Antibody substitutions against an rRNA maturation factor

The target was an rRNA maturation factor from the Microgenomates group: MIRILITRQARYPTDIRELRERVKTTLTKQGVGQAEVSVALVGERKMRELAQKYLGESSKYPVHEVLSFPSSGDIAFPDSGKLTQLGDIVICYPEARKIAIKRNRMMDDVIGELAQHATLHLLGIHHD

The starting antibody Fv, with its heavy chain (HC) and light chain (LC) each numbered sequentially, was: VH: QITLKESGPTLVKPTQTLTLTCTVSGFSLSDYYVHWIRQPPGKALEWLGVIDDDDRKDYNAAFMSRLTITKDNSKNQVVLTMNNMDPVDTATYYCARIDLFLPFMDYWGQGTLVTVSS VL: DIQMTQSPSSLSASVGDRVTITCKASQDIDTELAWYQQKPGKAPKLLIYDASFRQTGVPDRFSGSGYGTDFTFTISSLQPEDIATYFCQQSYNEPLTFGQGTKLEIK

In silico complex, binder last:
Amino acid sequence: MIRILITRQARYPTDIRELRERVKTTLTKQGVGQAEVSVALVGERKMRELAQKYLGESSKYPVHEVLSFPSSGDIAFPDSGKLTQLGDIVICYPEARKIAIKRNRMMDDVIGELAQHATLHLLGIHHD
Amino acid sequence: QITLKESGPTLVKPTQTLTLTCTVSGFSLSDYYVHWIRQPPGKALEWLGVIDDDDRKDYNAAFMSRLTITKDNSKNQVVLTMNNMDPVDTATYYCARIDLFLPFMDYWGQGTLVTVSS
Amino acid sequence: DIQMTQSPSSLSASVGDRVTITCKASQDIDTELAWYQQKPGKAPKLLIYDASFRQTGVPDRFSGSGYGTDFTFTISSLQPEDIATYFCQQSYNEPLTFGQGTKLEIK
Repeated sequence: MIRILITRQARYPTDIRELRERVKTTLTKQGVGQAEVSVALVGERKMRELAQKYLGESSKYPVHEVLSFPSSGDIAFPDSGKLTQLGDIVICYPEARKIAIKRNRMMDDVIGELAQHATLHLLGIHHD
Repeated sequence: QITLKESGPTLVKPTQTLTLTCTVSGFSLSDYYVHWIRQPPGKALEWLGVIDDDDRKDYNAAFMSRLTITKDNSKNQVVLTMNNMDPVDTATYYCARIDLFLPFMDYWGQGTLVTVSS
Repeated sequence: DIQMTQSPSSLSASVGDRVTITCKASQDIDTELAWYQQKPGKAPKLLIYDASFRQTGVPDRFSGSGYGTDFTFTISSLQPEDIATYFCQQSYNEPLTFGQGTKLEIK
């Protein structure tokens, strides 16, 4: 069982089913059969706050388009049926929009690509 | 210990402005969003709104013209301001938190009854 | 706005009974639905999140299921302390909206 939890704090139009499917497909292609992953769509200020709090970055750093926070397995969520928590993915919607405009891509495609990339990072898979 | 507590006046006259403060403890406002919800006597809960990442106002359209939500991370406070109060706005007002990564309200304040009457 | 319609509006049952409450969304909300318990004069308490997951500390007699537009909340064996109003809430889109509630009484 693969569980993908998606949160949208602001009014960020997103195809939730497509996003969930993209993350799930990425996991199954890597042979993952049981996992929980969360994805949050956030604005620029929240992304800066997270980068400052968790990465120690100054407010001068360029805003990240995506961050991933691998789980150490120490977060207590309500009774989830003992799924392995892989971690949390944060996508900056305004930065994704800039990418979509610059590359002439559909917004949901860019969000899906960022989520796929971050999912691989949660698994420790590096493209290098 | 995780707490949220609403504070402010309990009696307001029609046309006056209501200001309520939600003071939080035991969690960071960088990891949670604080929402305002009200419950008129004997009626369903009504979501009022939240202040989002970029201080954008993310409000229920029914209240948008007279509602302001602000936050002060240094004071652990989220403030609701509602202009032009009317007797129909009599309700118990709650603040509640939603996790950045899990879209549910796991902790609520005790609520404060605000009565709007002449 | 997404309308949440609960059924029934009120319910009387005996201790030990199985209680079922339904919630219908006016559009597909996937699994983004929570169930709350509210006792008189108290704030709502989260019982079930994401349609089927119990919040920490919630007894296993409480359960939820559903996907899309039709959701069910169940108390497998009613206890005296379960006297409350129960309501659902969708978190799929803003404004967040709540069911009108189901008042549960013990016979």

Every structure and effect described here was computed by structure prediction, and none was measured.

The first variant changed L to P at HC position 29 and L to R at HC position 102. It was predicted to bind more tightly and became the current lead. HC P29 preserved a backbone hydrogen bond to target K46. In CDR-H3, leucine had rested against target L5 and F77; arginine, with its long stem and charged tip, kept the L5 contact and added a salt bridge to target E36. That bridge plausibly helped, although neither substitution was tested alone.

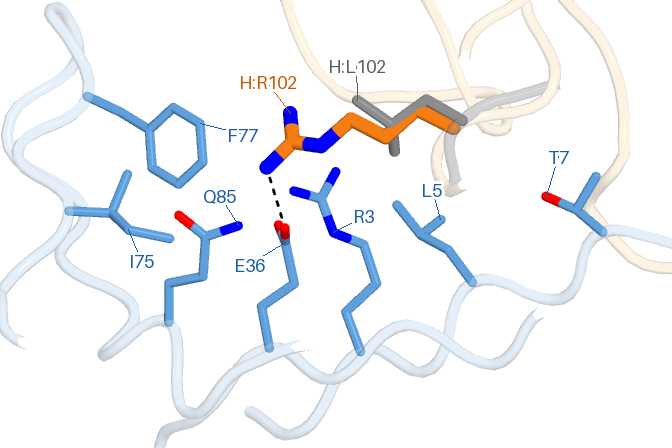
L to R at HC position 102 near target L5, E36 and F77, with the old side chain gray, the new one orange and target residues blue. These views use one predicted model apiece and draw its polar contacts as dashes; the description keeps to bonds found in a majority of the models.

Changing F to G at HC position 101 and R to Y at LC position 54 was predicted to impair binding severely. HC F101, in CDR-H3, had lain against target S38, A40, D88 and V90, whereas LC R54 had no stable contact in the current lead. The variant could not be placed confidently, but losing the ring that covered these strand residues was the likelier cause.

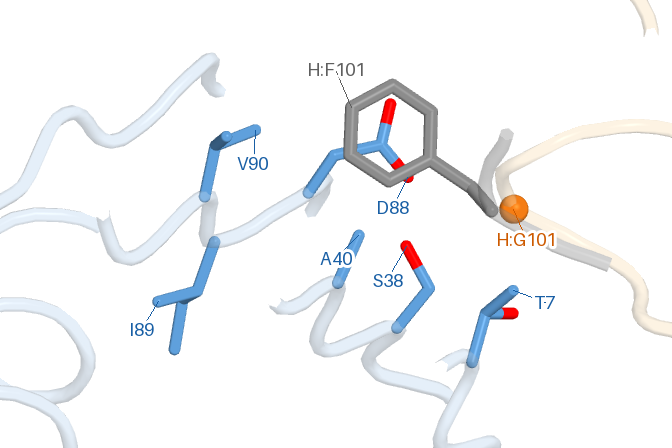
F to G at HC position 101, beside target S38, A40, D88 and V90.

Three HC substitutions came together next: D to K at position 53, D to R at 54 and L to S at 100. Predicted binding was far weaker, and no reliable pose emerged. The CDR-H2 aspartates had hydrogen-bonded to the backbone of target G43 and R45, and the leucine had contacted target A40 and L50. Either positive charge beside target R45 and K46 or lost hydrophobic packing could have been responsible.

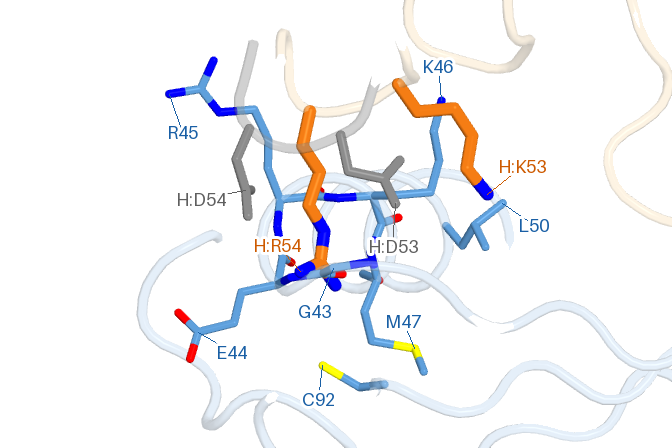
D to K at HC position 53 and D to R at 54, overlaid on the earlier pose near target G43, R45 and K46.

A variant with D to L at HC position 58 and F to R at HC position 101 was predicted to bind more weakly. Leucine gave up a salt bridge to target R11 and only grazed target Q9. Arginine retained just target D88 from the patch the phenylalanine had covered, suggesting that a flexible, charged side chain was a poor replacement for the ring.

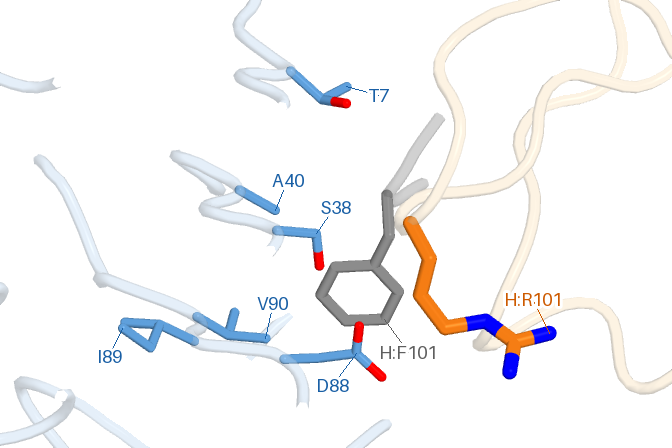
F to R at HC position 101, with target S38, A40, D88 and V90.

Substituting R to E at HC position 56 and R to Q at HC position 102 was predicted to impair binding. The glutamate still lay against target R11 and removed a close pairing of positive charges, which should have been favorable. The glutamine kept target L5 but lost the salt bridge to target E36, making it the more probable source of the decline.

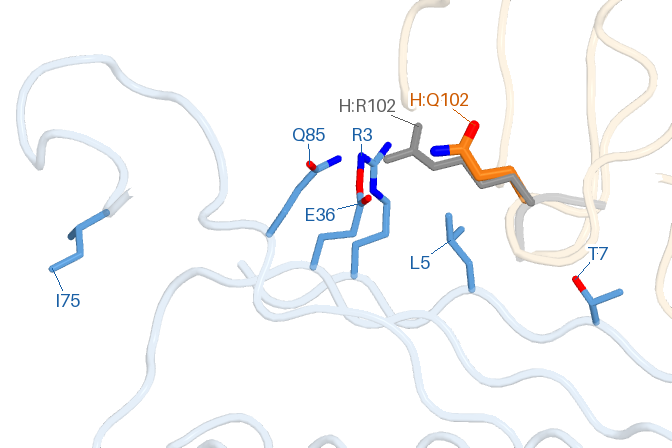
R to Q at HC position 102, near target L5 and E36.

With D to S at HC position 54 and F to M at LC position 53, predicted binding was essentially unchanged, and neither substitution was kept. Serine exchanged packing against target R45 for a hydrogen bond to target R11, while its backbone bonded to R45. Methionine, in CDR-L2, held target R3 but not M1. New contacts nearby, including a salt bridge from HC D53 to target R11, may have offset the losses.

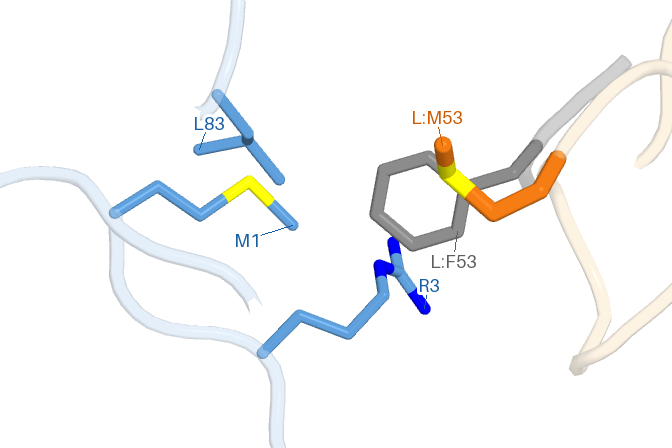
F to M at LC position 53, beside target M1, R3 and L83.

The pairing of D to S at HC position 58 with F to G at HC position 101 was predicted to weaken binding greatly. It removed both the aspartate that bridged to target R11 and the ring on the target's strands, leaving the pose uncertain. Both variants with this glycine had now fared very poorly, pointing toward HC F101 as an anchor.

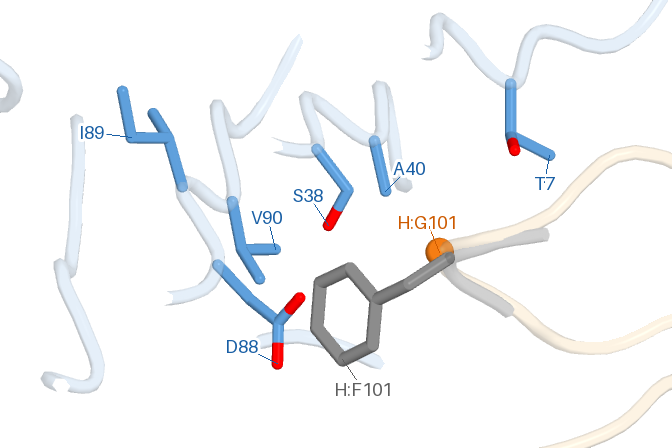
F to G at HC position 101, among target T7, S38, A40 and V90.

Another variant combined R to E at HC position 56, K to T at 57 and D to H at 99. It was predicted to improve binding, and all three substitutions entered the current lead. HC E56 stayed against target R11 without the former charge repulsion, while HC position 57 had no lasting contact before or after. HC H99 reached target P78, where aspartate had merely brushed target T7. Salt bridges also appeared from HC D53 to target R11 and from LC E32 to target R8. Charge relief and new packing may both have contributed.

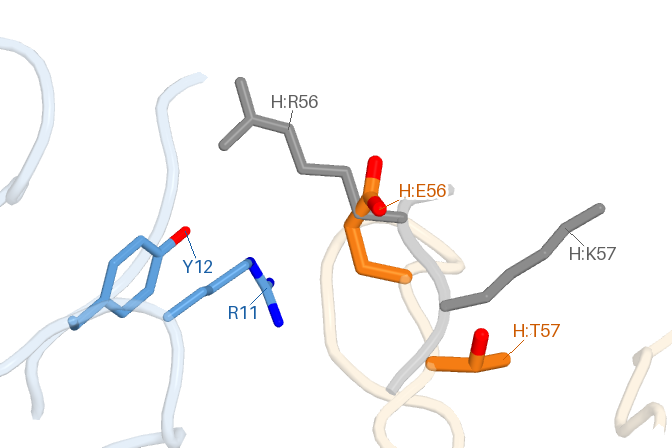
R to E at HC position 56 and K to T at 57, near target R11 and Y12.

Changing D to N at HC position 58 and R to L at HC position 102 gave much weaker predicted binding. HC position 58 made only glancing contacts with either residue. The restored leucine kept target L5 but lost arginine's contact with target P78 and its bridge to E36, so hydrophobic packing alone appeared insufficient there.

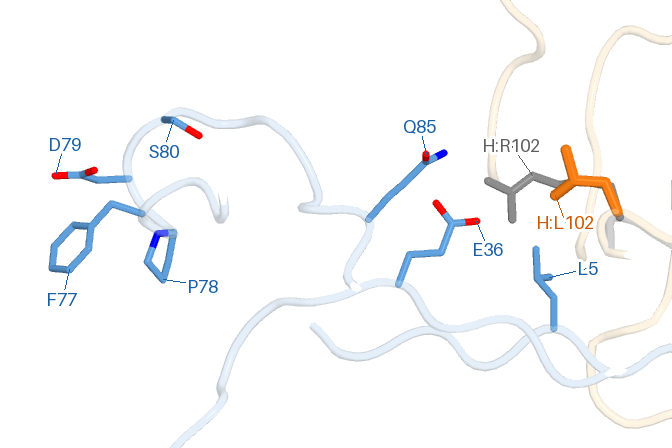
R to L at HC position 102, with target L5, E36 and P78.

A variant carrying D to G at HC position 31, D to K at 52 and F to Y at 101 was predicted to bind far more weakly. HC D31 had hardly engaged the target, but HC D52 had contacted target Q9 and bridged to R11, which lysine would be expected to repel. Tyrosine's added hydroxyl might also have crowded the phenylalanine site. Without a trustworthy pose, these explanations remained tentative.

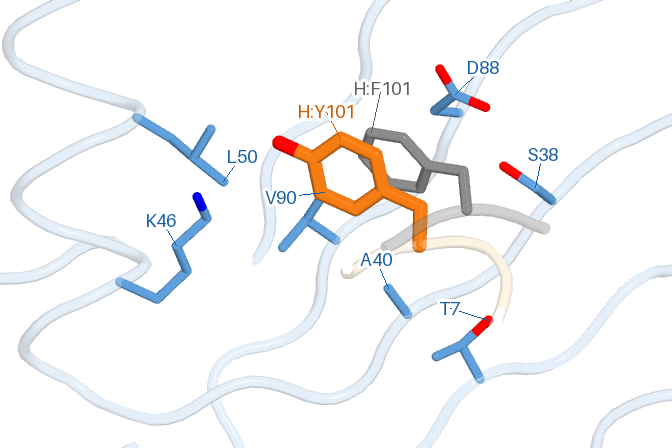
F to Y at HC position 101, near target S38, A40, D88 and V90.

Together, E to D at HC position 56, R to Y at HC position 102 and N to T at LC position 93 were predicted to impair binding sharply. The aspartate gained a salt bridge to target R11, although HC D53 lost its own, and LC position 93 remained marginal to target R8. Tyrosine kept target L5 but offered E36 a hydrogen bond in place of a salt bridge, again suggesting that the positive charge mattered.

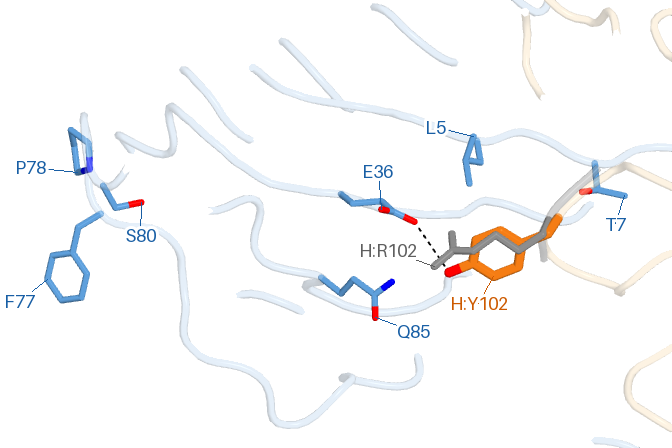
R to Y at HC position 102, beside target L5, E36 and P78.

After R to S at HC position 102 and T to I at LC position 31, the antibody was predicted to bind much more weakly. Isoleucine made firmer contact with target R20 than threonine had. Serine, however, scarcely reached target L5 and T7 and lost E36 and P78 altogether, which probably outweighed any gain in CDR-L1.

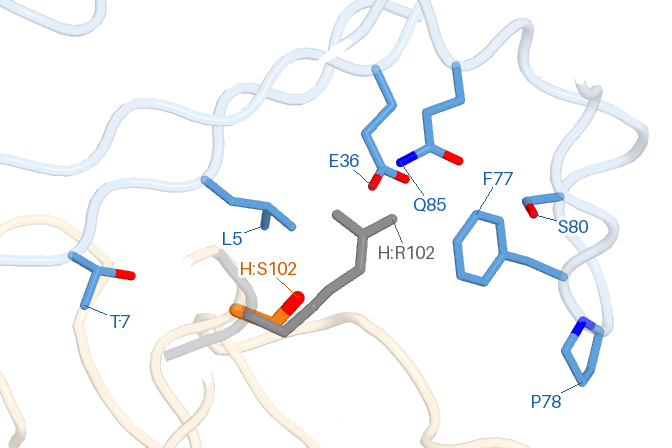
R to S at HC position 102, with target L5, T7, E36 and P78.

The substitutions Y to N at HC position 33 and D to Q at HC position 54 were predicted to impair binding. The smaller asparagine largely lost tyrosine's packing against target Q9. Glutamine kept a hydrogen bond to the backbone of target K46 but removed a negative charge from a basic neighborhood. Adjacent HC D53 also switched its bridge from target R11 to K46 and came close to the acidic E49. The contacts did not single out one cause.

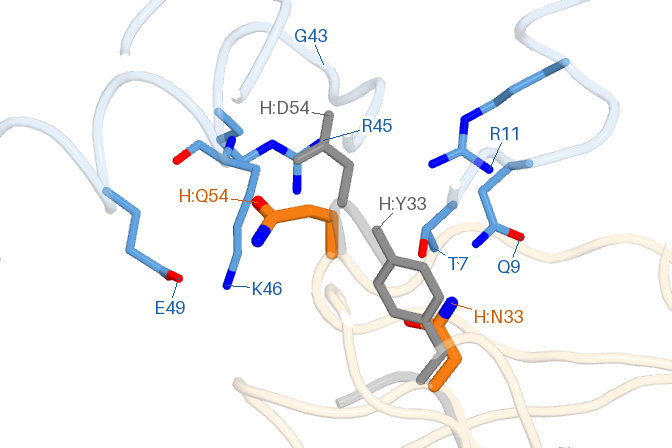
Y to N at HC position 33 and D to Q at 54, near target Q9, R45 and K46.

Combining H to Q at HC position 99, F to H at HC position 101 and Y to K at LC position 92 made predicted binding far weaker, with no dependable pose. The three original rings had contacted target P78, the patch around target A40, and target I16, respectively. Histidine's smaller, more polar ring may have suited that patch poorly, but the other substitutions could also have hurt.

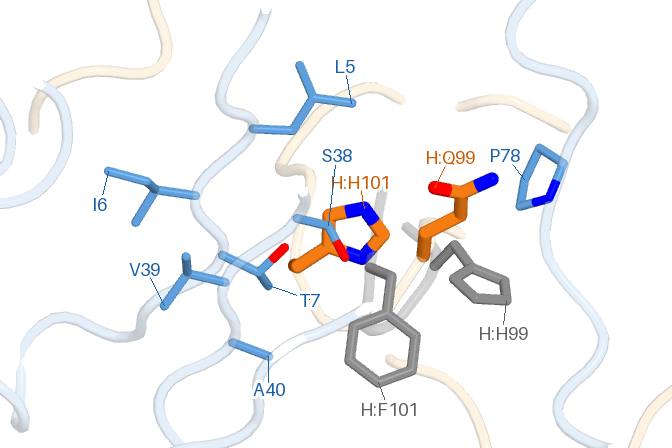
H to Q at HC position 99 and F to H at 101, overlaid on the earlier pose near target S38, A40 and P78.

A variant with D to S at HC position 31, V to L at HC position 50 and F to T at LC position 53 was predicted to bind more weakly. Both HC positions had little or no contact before and after. LC F53 had spanned target M1, R3 and L83, whereas threonine reached only R3. Its new hydrogen bond there perhaps failed to repay the lost packing, and salt bridges to target R8 and R11 also disappeared.

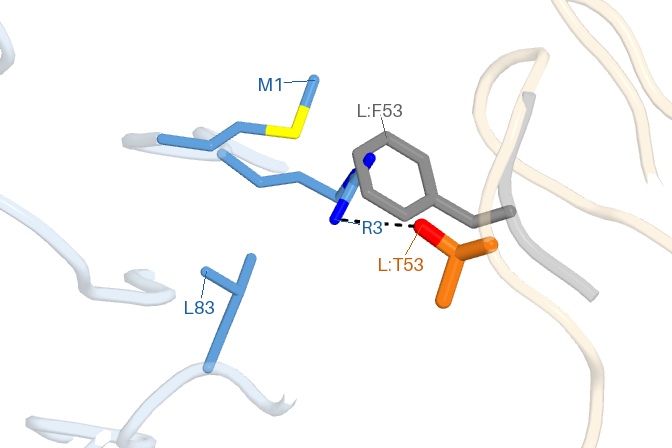
F to T at LC position 53, beside target M1, R3 and L83.

Changing S to T at HC position 30 and T to W at LC position 31 was predicted to improve binding greatly, and this variant became the current lead. In CDR-H1, threonine kept the backbone hydrogen bond to target K46 and, with its extra methyl group, nestled against target E49, L50 and K53. Tryptophan lay against target M1 and R3, whereas the old threonine had only skimmed R20. The pose shifted too: HC S28 and D31 regained hydrogen bonds to target K53 and Y54, while HC Y33 and D52 left Q9. The gain could have come from either new contact or from the rearrangement.

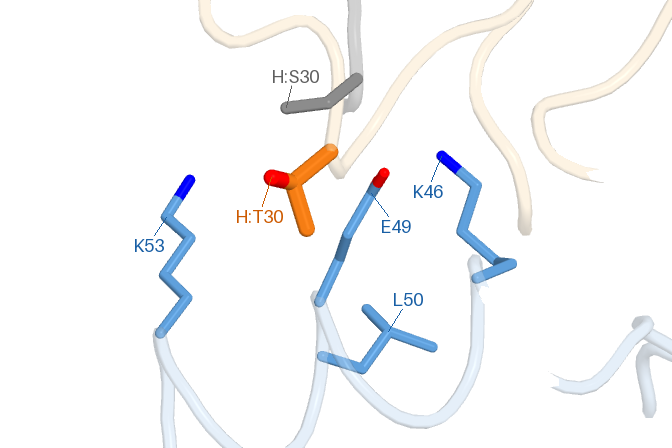
S to T at HC position 30, with the old binder overlaid on the new pose near target K46, E49, L50 and K53.

The combination of D to V at HC position 52, L to G at HC position 100 and Y to L at LC position 92 was predicted to impair binding severely. The aspartate had bonded to target R11 and Y12, the leucine had covered target A40 and L50, and the tyrosine had both packed against and hydrogen-bonded to target R20. The replacements lacked the polar groups or bulk for those roles, although no convincing pose showed which loss mattered.

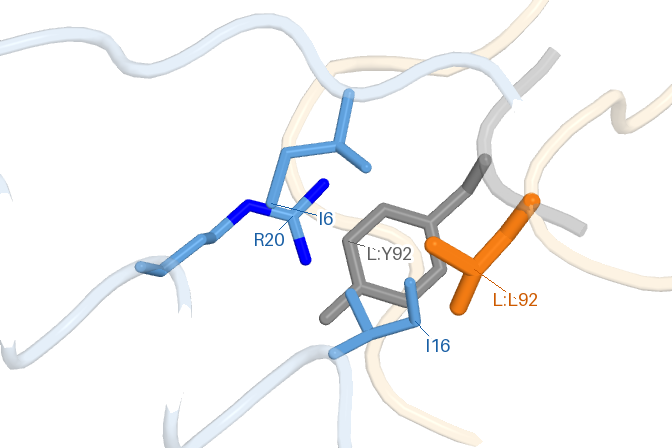
Y to L at LC position 92, near target I6, I16 and R20.

The best design overall carried HC P29, T30, E56, T57, H99 and R102 together with LC W31, and was predicted to bind far more tightly than the start. Its sequence was: VH: QITLKESGPTLVKPTQTLTLTCTVSGFSPTDYYVHWIRQPPGKALEWLGVIDDDDETDYNAAFMSRLTITKDNSKNQVVLTMNNMDPVDTATYYCARIHLFRPFMDYWGQGTLVTVSS VL: DIQMTQSPSSLSASVGDRVTITCKASQDIDWELAWYQQKPGKAPKLLIYDASFRQTGVPDRFSGSGYGTDFTFTISSLQPEDIATYFCQQSYNEPLTFGQGTKLEIK

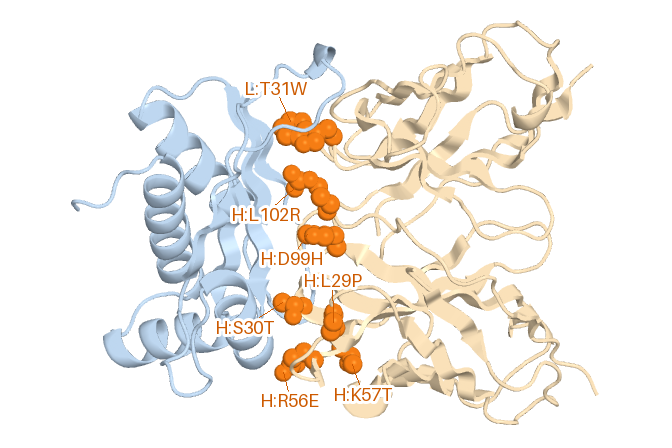
The whole final complex, with the target pale blue, the binder pale orange and side chains that differ from the start as orange spheres.

Since substitutions always came in groups, the preferences at individual positions remained inferences. The predictions most consistently favored a CDR-H3 with hydrophobic HC L100 against target A40 and L50, the nonpolar ring of HC F101 over target S38, A40, D88 and V90, and the long, positive HC R102 reaching target L5 and E36. Every variant that replaced one of these three was predicted to bind more weakly.

Around that core, the predictions favored an acidic CDR-H2 facing target R11, R45 and K46, although serine at HC position 54 was tolerated in one pairing. They also favored threonine at HC position 30 against the target's helix, aromatic residues at LC positions 31 and 53 near target M1 and R3, and tyrosine at LC position 92 beside target R20. They argued against adding positive charge at HC positions 52 to 54, shrinking the hydrophobic anchors or making them more polar, and giving up the salt bridge to target E36.